The target is the alpha subunit of bacterial sulfopyruvate decarboxylase.

Target sequence: MIDGDEFVQSLQAMGVNFFTGVPDSILGGIIAELMNRGLYIPAVREDEAVGMAAGAYMAGKMPAVLMQNSGLGTSLNTLISLNMIYRQPCILIVSWRGYGGKDAPEHLIMGQVLPQFLDTMTIPHRTLSEKTAKEDFAWVADVYHNRRIPVALLITKGVVKGLHP

Starting minibinder, the first template: GFDEYSDEMYRHVISAFADFLYRYPGNKEAEKILRYMLKSKRFRRVLKRFIRENGVEVEEDADDDDELIEAMYRAARKRARRLV

Predicted structure:
Amino acid sequence: MIDGDEFVQSLQAMGVNFFTGVPDSILGGIIAELMNRGLYIPAVREDEAVGMAAGAYMAGKMPAVLMQNSGLGTSLNTLISLNMIYRQPCILIVSWRGYGGKDAPEHLIMGQVLPQFLDTMTIPHRTLSEKTAKEDFAWVADVYHNRRIPVALLITKGVVKGLHP
Amino acid sequence: GFDEYSDEMYRHVISAFADFLYRYPGNKEAEKILRYMLKSKRFRRVLKRFIRENGVEVEEDADDDDELIEAMYRAARKRARRLV
Repeated sequence: MIDGDEFVQSLQAMGVNFFTGVPDSILGGIIAELMNRGLYIPAVREDEAVGMAAGAYMAGKMPAVLMQNSGLGTSLNTLISLNMIYRQPCILIVSWRGYGGKDAPEHLIMGQVLPQFLDTMTIPHRTLSEKTAKEDFAWVADVYHNRRIPVALLITKGVVKGLHP
Repeated sequence: GFDEYSDEMYRHVISAFADFLYRYPGNKEAEKILRYMLKSKRFRRVLKRFIRENGVEVEEDADDDDELIEAMYRAARKRARRLV
């Protein structure tokens, strides 16, 4: 498992300097570390977080937004109609609820279709693997800087260490 | 640049910052970003429209950053009452 401290350091190393989002238990270790560093900007809705990230980008920051996969539905209109059109990149750290069909019932459908949903929105995405983590972060940074559109890094249960292992 | 963004994009950003700053007034990072965006005349115009739409008076030629941020806080408070 990747430590939450290691995860945050990897994002900072690529230049990320603005962190916002809506909590999810799969992302708990990351959010706890961001809070410990005084870096976490909490939102109550995912579209609010995307709007905060857009403002940060306009001000010269490199933003990341943390959310569960259902938050893409809440943010759909904003991501497609605003971020994609105006070439505002944003690193989406997305917990993959319902991965492998193993979650609460309300997560099973979105979990099943998440890659296809991102493909339909034309959002490049990669699932973080501990084995290839260095390459995965490098790929995210490349898409962010060179394509200037939203890019998603998908986090499955057990890849990033939680607050209490 | 600033002139590439639509009023709709600026409106979305303003709404997000207003909602956040209502809950966390005085947040230094958010206010710093807001002050950077105030360098854009188009952003100022959209912000003044947002302020007026939420029932707060602001003069068309108001250009003082502190005055605009204070007016935005008043607009955020009025907006929050309507969303509850």

All structures here are predicted, and the binding outcomes are computed from them rather than measured.

## Met9Leu and His12Gly

Binder Met9 touches target Met58, Leu82, Tyr86 and Gln88, while binder His12 contacts target Thr78 and Leu82 and hydrogen-bonds to Asp47's backbone. Is it true that Met9Leu with His12Gly changes predicted binding very little?

No, predicted binding deteriorates, and the template stays. Leucine keeps methionine's partners, but glycine makes no lasting contact, so losing histidine is the likelier cause.

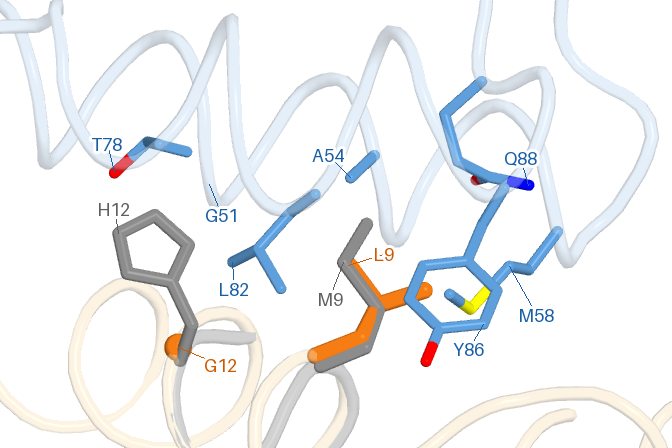
Met9Leu and His12Gly near target Met58, Thr78 and Leu82, with old side chains gray, new ones orange and target residues blue. The close-ups each come from a single predicted structure, whose polar contacts are dashed; a bond that most other predictions lack is treated as absent in the text.

## Val13Asn and Tyr24Met

Val13, in the binder's first helix, rests against target Ala54, Gly55 and Met58; binder loop residue Tyr24 meets target Pro42. What is the consequence of Val13Asn with Tyr24Met?

Predicted binding is greatly reduced, and no reliable complex emerges. Burying a polar amide against a nonpolar patch may be costly, though either substitution could be responsible.

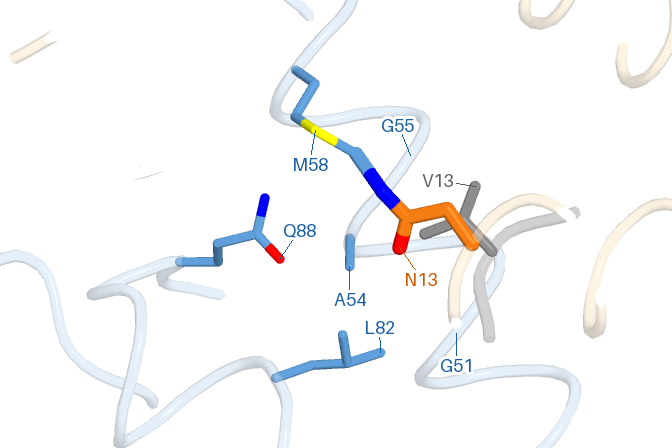
Val13Asn near target Ala54, Gly55 and Met58.

## Glu4Ile and Ala16Leu

Binder Glu4 grazes target Tyr86, and first-helix Ala16 sits against target Glu48, Gly51 and Met52. Is the Glu4Ile, Ala16Leu mutant better, worse or equivalent?

It is predicted to be far worse. Leucine loses target Met52, and contacts near the binder's N-terminus loosen, suggesting that extra bulk displaces the helix.

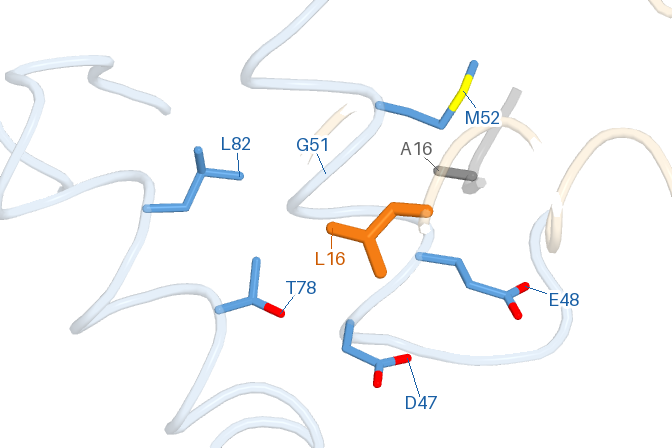
Ala16Leu near target Glu48, Gly51 and Met52.

## Ala16Arg and Tyr36Asn

Binder Ala16 faces target Gly51, while Tyr36, in the binder's second helix, covers target Met58 and Ala59. Does Ala16Arg with Tyr36Asn leave predicted binding much the same?

No, it deteriorates sharply, with no dependable modelled pose. Arginine may be too large despite the nearby target acids, and asparagine offers less packing surface than tyrosine.

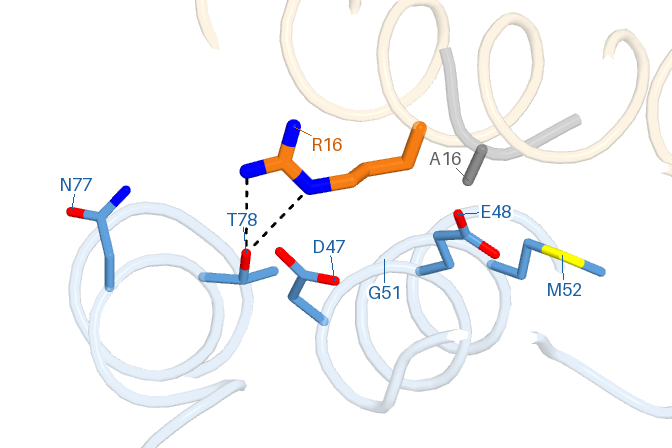
Ala16Arg near target Asp47, Glu48 and Gly51.

## Phe20Tyr and Arg23Val

Binder Phe20 lies against target Ile41, Pro42 and Met52; binder Arg23 touches target Val44 and forms a salt bridge with Glu48. What follows from Phe20Tyr with Arg23Val?

Computed binding falls steeply. Valine keeps target Val44 but loses the bridge, while tyrosine trades target Pro42 for Glu48. Both the missing charge and a hydroxyl in a greasy site could hurt.

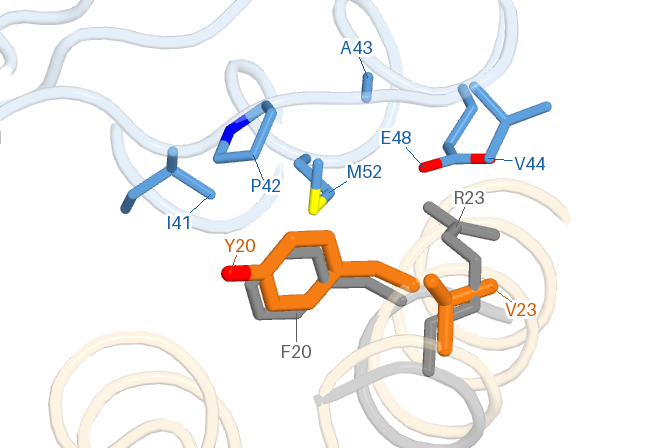
Phe20Tyr and Arg23Val near target Ile41, Val44, Glu48 and Met52.

## Ala16Ser and Met37Leu

Binder Ala16 contacts target Glu48, Gly51 and Met52, and second-helix Met37 contacts target Gly55 and Met58. Does Ala16Ser with Met37Leu make a better, worse or equivalent binder?

A better one is predicted, and this mutant becomes the template. Serine keeps target Glu48 and Gly51, leucine keeps target Met58, and binder His12 gains a hydrogen bond to target Thr78. Some packing disappears, so the contacts do not fully explain the gain.

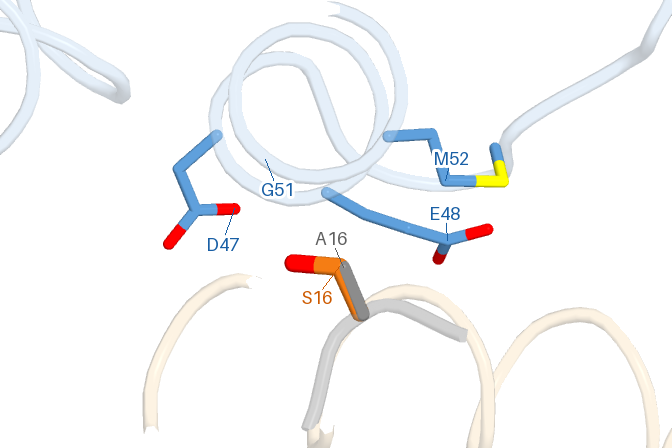
Ala16Ser near target Glu48, Gly51 and Met52.

## Phe2Glu and Glu29Asp

Binder Phe2 has no consistent partner, whereas second-helix Glu29 touches target Phe18 and pairs with Lys61. Is it true that Phe2Glu with Glu29Asp makes little difference?

Yes, predicted binding is similar, and the template stays. The shorter aspartate only brushes target Ile41, suggesting that this salt bridge is dispensable.

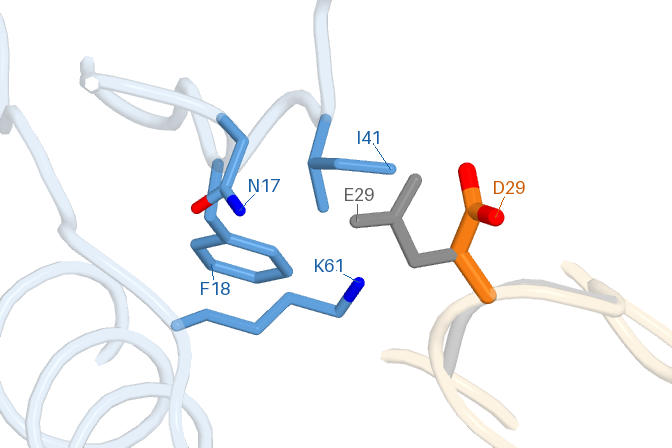
Glu29Asp near target Phe18, Ile41 and Lys61.

## Ser16Thr and Asp19Pro

Binder Ser16 meets target Glu48 and Gly51, and binder Asp19 skims that same glutamate. What do Ser16Thr and Asp19Pro do together?

They greatly reduce predicted binding. Threonine retains only target Gly51, and hydrogen bonds to target Asp47 and Tyr86 vanish. Proline may distort the first helix, and threonine's branch may crowd the site.

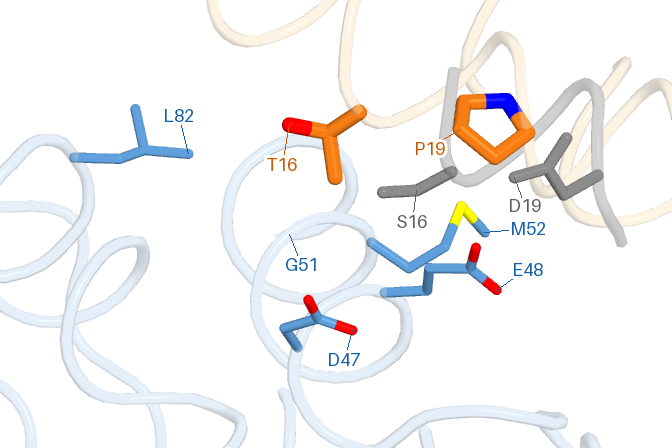
Ser16Thr and Asp19Pro near target Asp47, Glu48 and Gly51.

## Glu4Trp and Ile33Leu

Binder loop residue Glu4 scarcely reaches target Tyr86; second-helix Ile33 nestles among target Phe18, Gly55, Ala56 and Ala59. Is Glu4Trp with Ile33Leu better, worse or equivalent?

The prediction is far worse. Leucine exchanges target Gly55 and Ala59 for Lys61. Tryptophan settles against target Tyr86, but binder Tyr5 loses packing. Either altered shape could disturb the fit.

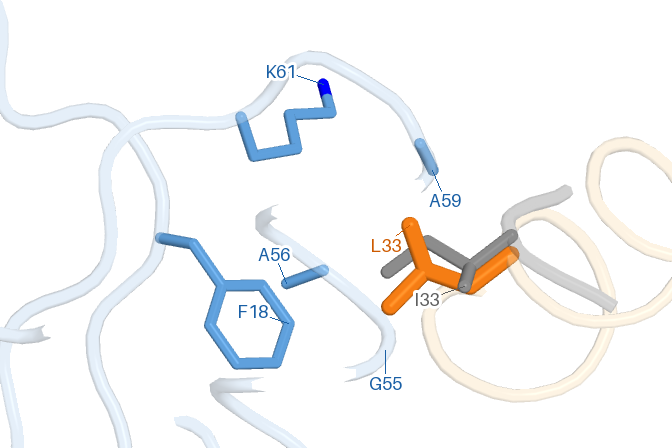
Ile33Leu near target Phe18, Gly55 and Ala59.

## Met9Gln and Leu37Phe

Binder Met9 touches target Met58, Leu82 and Gln88, and binder Leu37 shares target Met58. Does Met9Gln with Leu37Phe leave predicted binding nearly unchanged?

No, predicted binding deteriorates greatly. Glutamine hydrogen-bonds to target Gln88 and phenylalanine adds target Gly55 and Ala59, yet binder His12 loses its bond to target Asp47. The additions may not repay burying an amide or accommodating a ring.

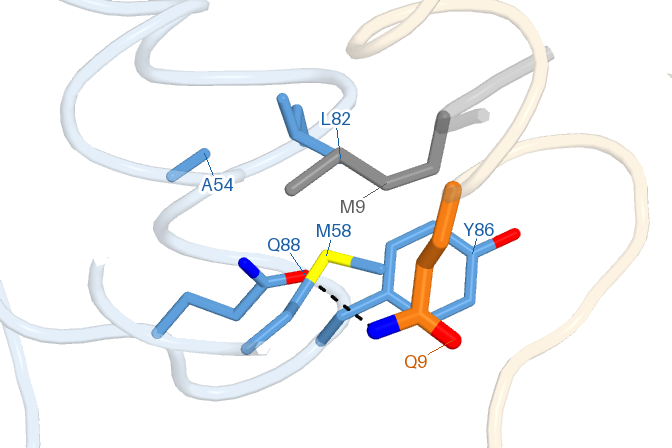
Met9Gln near target Met58, Leu82 and Gln88.

## Phe17Leu and Asn27Tyr

Binder Phe17 leans on target Met52, while binder loop residue Asn27 has no stable contact. What is the consequence of Phe17Leu with Asn27Tyr?

Modelled binding is much reduced. Leucine still meets target Met52 and tyrosine stays unengaged, but binder His12 loses its hydrogen bonds to target Asp47 and Thr78. The phenylalanine ring may help position the first helix.

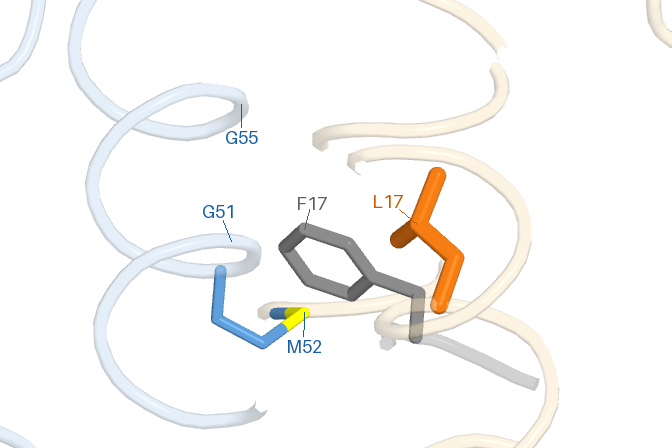
Phe17Leu near target Gly51, Met52 and Gly55.

## Glu8Gln and Ile33Lys

Binder Glu8 grazes target Leu82, and binder Ile33 fills the patch around target Phe18 and Ala56. Is Glu8Gln with Ile33Lys better, worse or equivalent?

It is predicted to be far worse, yielding no convincing complex. Placing a charge in that hydrophobic patch is the likeliest problem.

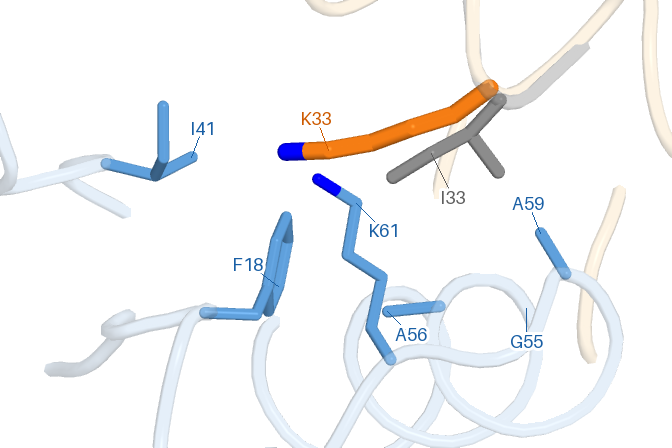
Ile33Lys, overlaid on the template's pose, near target Phe18, Ala56 and Ala59.

## Tyr5Trp and Ser16Asp

Binder loop residue Tyr5 touches target Met58 and Tyr86 and hydrogen-bonds to Gln88; binder Ser16 meets target Glu48 and Gly51. Is it true that Tyr5Trp with Ser16Asp matters little?

No, computed binding deteriorates sharply. Tryptophan reaches target Tyr57 but loses Tyr86 and the hydrogen bond. Aspartate makes only glancing contacts, plausibly repelled by target Asp47 and Glu48, and binder His12 lets go of target Asp47.

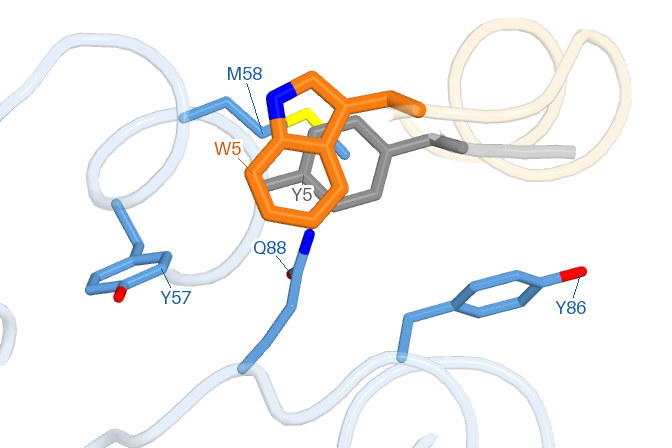
Tyr5Trp near target Tyr57, Met58, Tyr86 and Gln88.

## Tyr36Ile and Leu37Phe

Binder Tyr36 and Leu37 rest on target Ala59 and Met58, respectively. What follows from Tyr36Ile with Leu37Phe?

Predicted binding drops greatly, leaving no trustworthy pose. Both mutants containing Leu37Phe fare badly, hinting that the ring is too bulky, although neither isolates it.

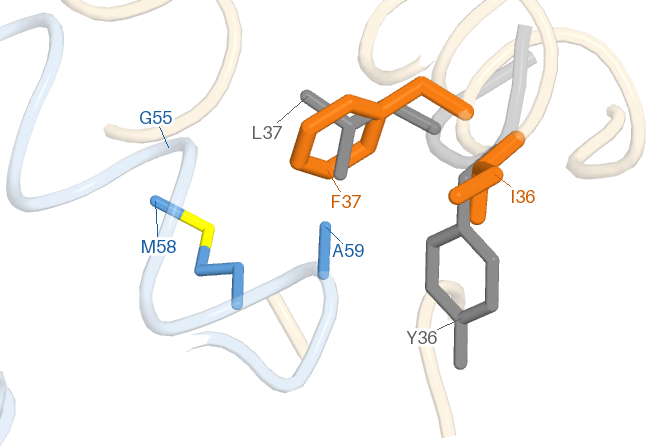
Tyr36Ile and Leu37Phe near target Gly55, Met58 and Ala59.

## Ser6Pro and Tyr10Leu

Binder loop residue Ser6 hydrogen-bonds to target Tyr86, and first-helix Tyr10 touches target Met58. Is Ser6Pro with Tyr10Leu better, worse or equivalent?

It is predicted to bind better and becomes the template. Both new residues pack against the same partners, and binder Phe2 now reaches target Met58. The serine hydrogen bond goes, as do binder His12's contacts with target Thr78 and Leu82. Proline may stiffen the loop, but neither substitution can be credited alone.

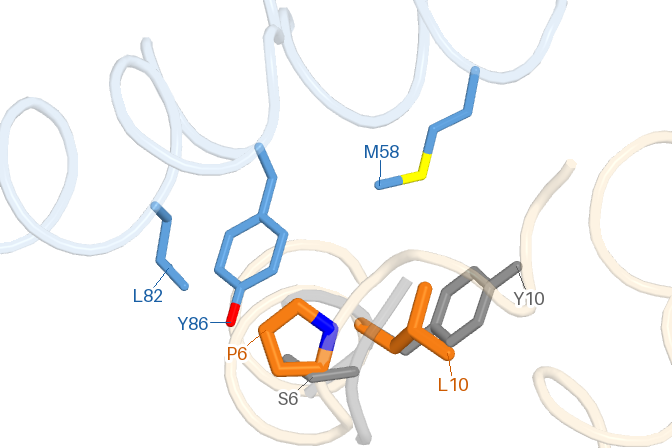
Ser6Pro and Tyr10Leu near target Met58, Leu82 and Tyr86.

## Tyr5Ile and Tyr36Lys

Binder Tyr5 contacts target Met58, Tyr86 and Gln88, and binder Tyr36 contacts target Ala59. Does Tyr5Ile with Tyr36Lys change predicted binding very little?

Yes, it is predicted to be about the same, so the template stays. Isoleucine lies against target Leu82, Tyr86 and Gln88, while lysine keeps target Ala59. Neither ring appears essential in this template.

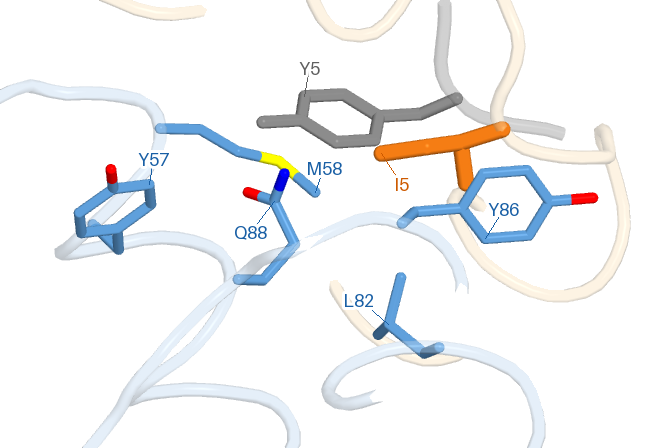
Tyr5Ile near target Leu82, Tyr86 and Gln88.

## Met9Leu and Ala62Glu

Binder Met9 touches target Met58, Leu82, Asn83 and Gln88; binder loop residue Ala62 has no regular partner. What is the consequence of Met9Leu with Ala62Glu?

Predicted binding is essentially unaltered, and the template stays. Leucine keeps all but target Asn83, and glutamate remains unengaged. This tolerance suggests that His12Gly caused the first mutant's decline, although the templates differ.

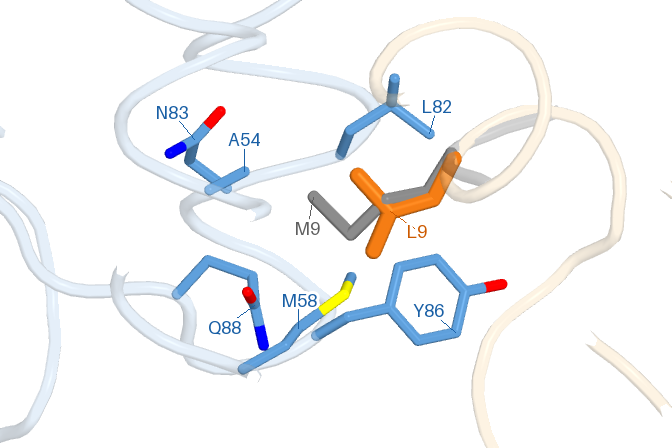
Met9Leu near target Met58, Leu82, Asn83 and Gln88.

## What the target wants

The best design carries Ser6Pro, Tyr10Leu, Ala16Ser and Met37Leu. Its interface is confidently modelled, and it is predicted to bind better than the starting design.

Final sequence: GFDEYPDEMLRHVISSFADFLYRYPGNKEAEKILRYLLKSKRFRRVLKRFIRENGVEVEEDADDDDELIEAMYRAARKRARRLV

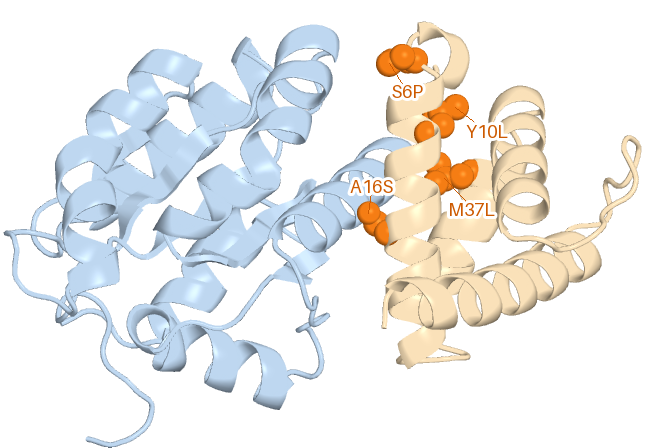
The final complex, with the target pale blue, the binder pale orange and substituted side chains as orange spheres.

The predictions favor hydrophobic cover over the target helix spanning Gly51 to Ala59, supplied by binder Leu10, Val13, Phe17, Phe20, Ile33 and Leu37, with methionine or leucine at position 9. They favor a small residue, serine or alanine, at binder position 16, and Pro6 (tested together with Leu10) beside target Tyr86. The polar links that appear worth keeping join binder His12 to the target's Asp47 backbone and binder Arg23 to target Glu48. Binder positions 5, 29 and 36 tolerate some change.

Because substitutions come in pairs, individual blame remains an inference. Still, the predictions argue against bulk or charge at binder position 16, polar groups at 9, 13, 20 and 33, proline within the first helix, and phenylalanine at 37. Even leucine at 17 or 33 accompanies large predicted losses, so shape seems to matter alongside hydrophobicity.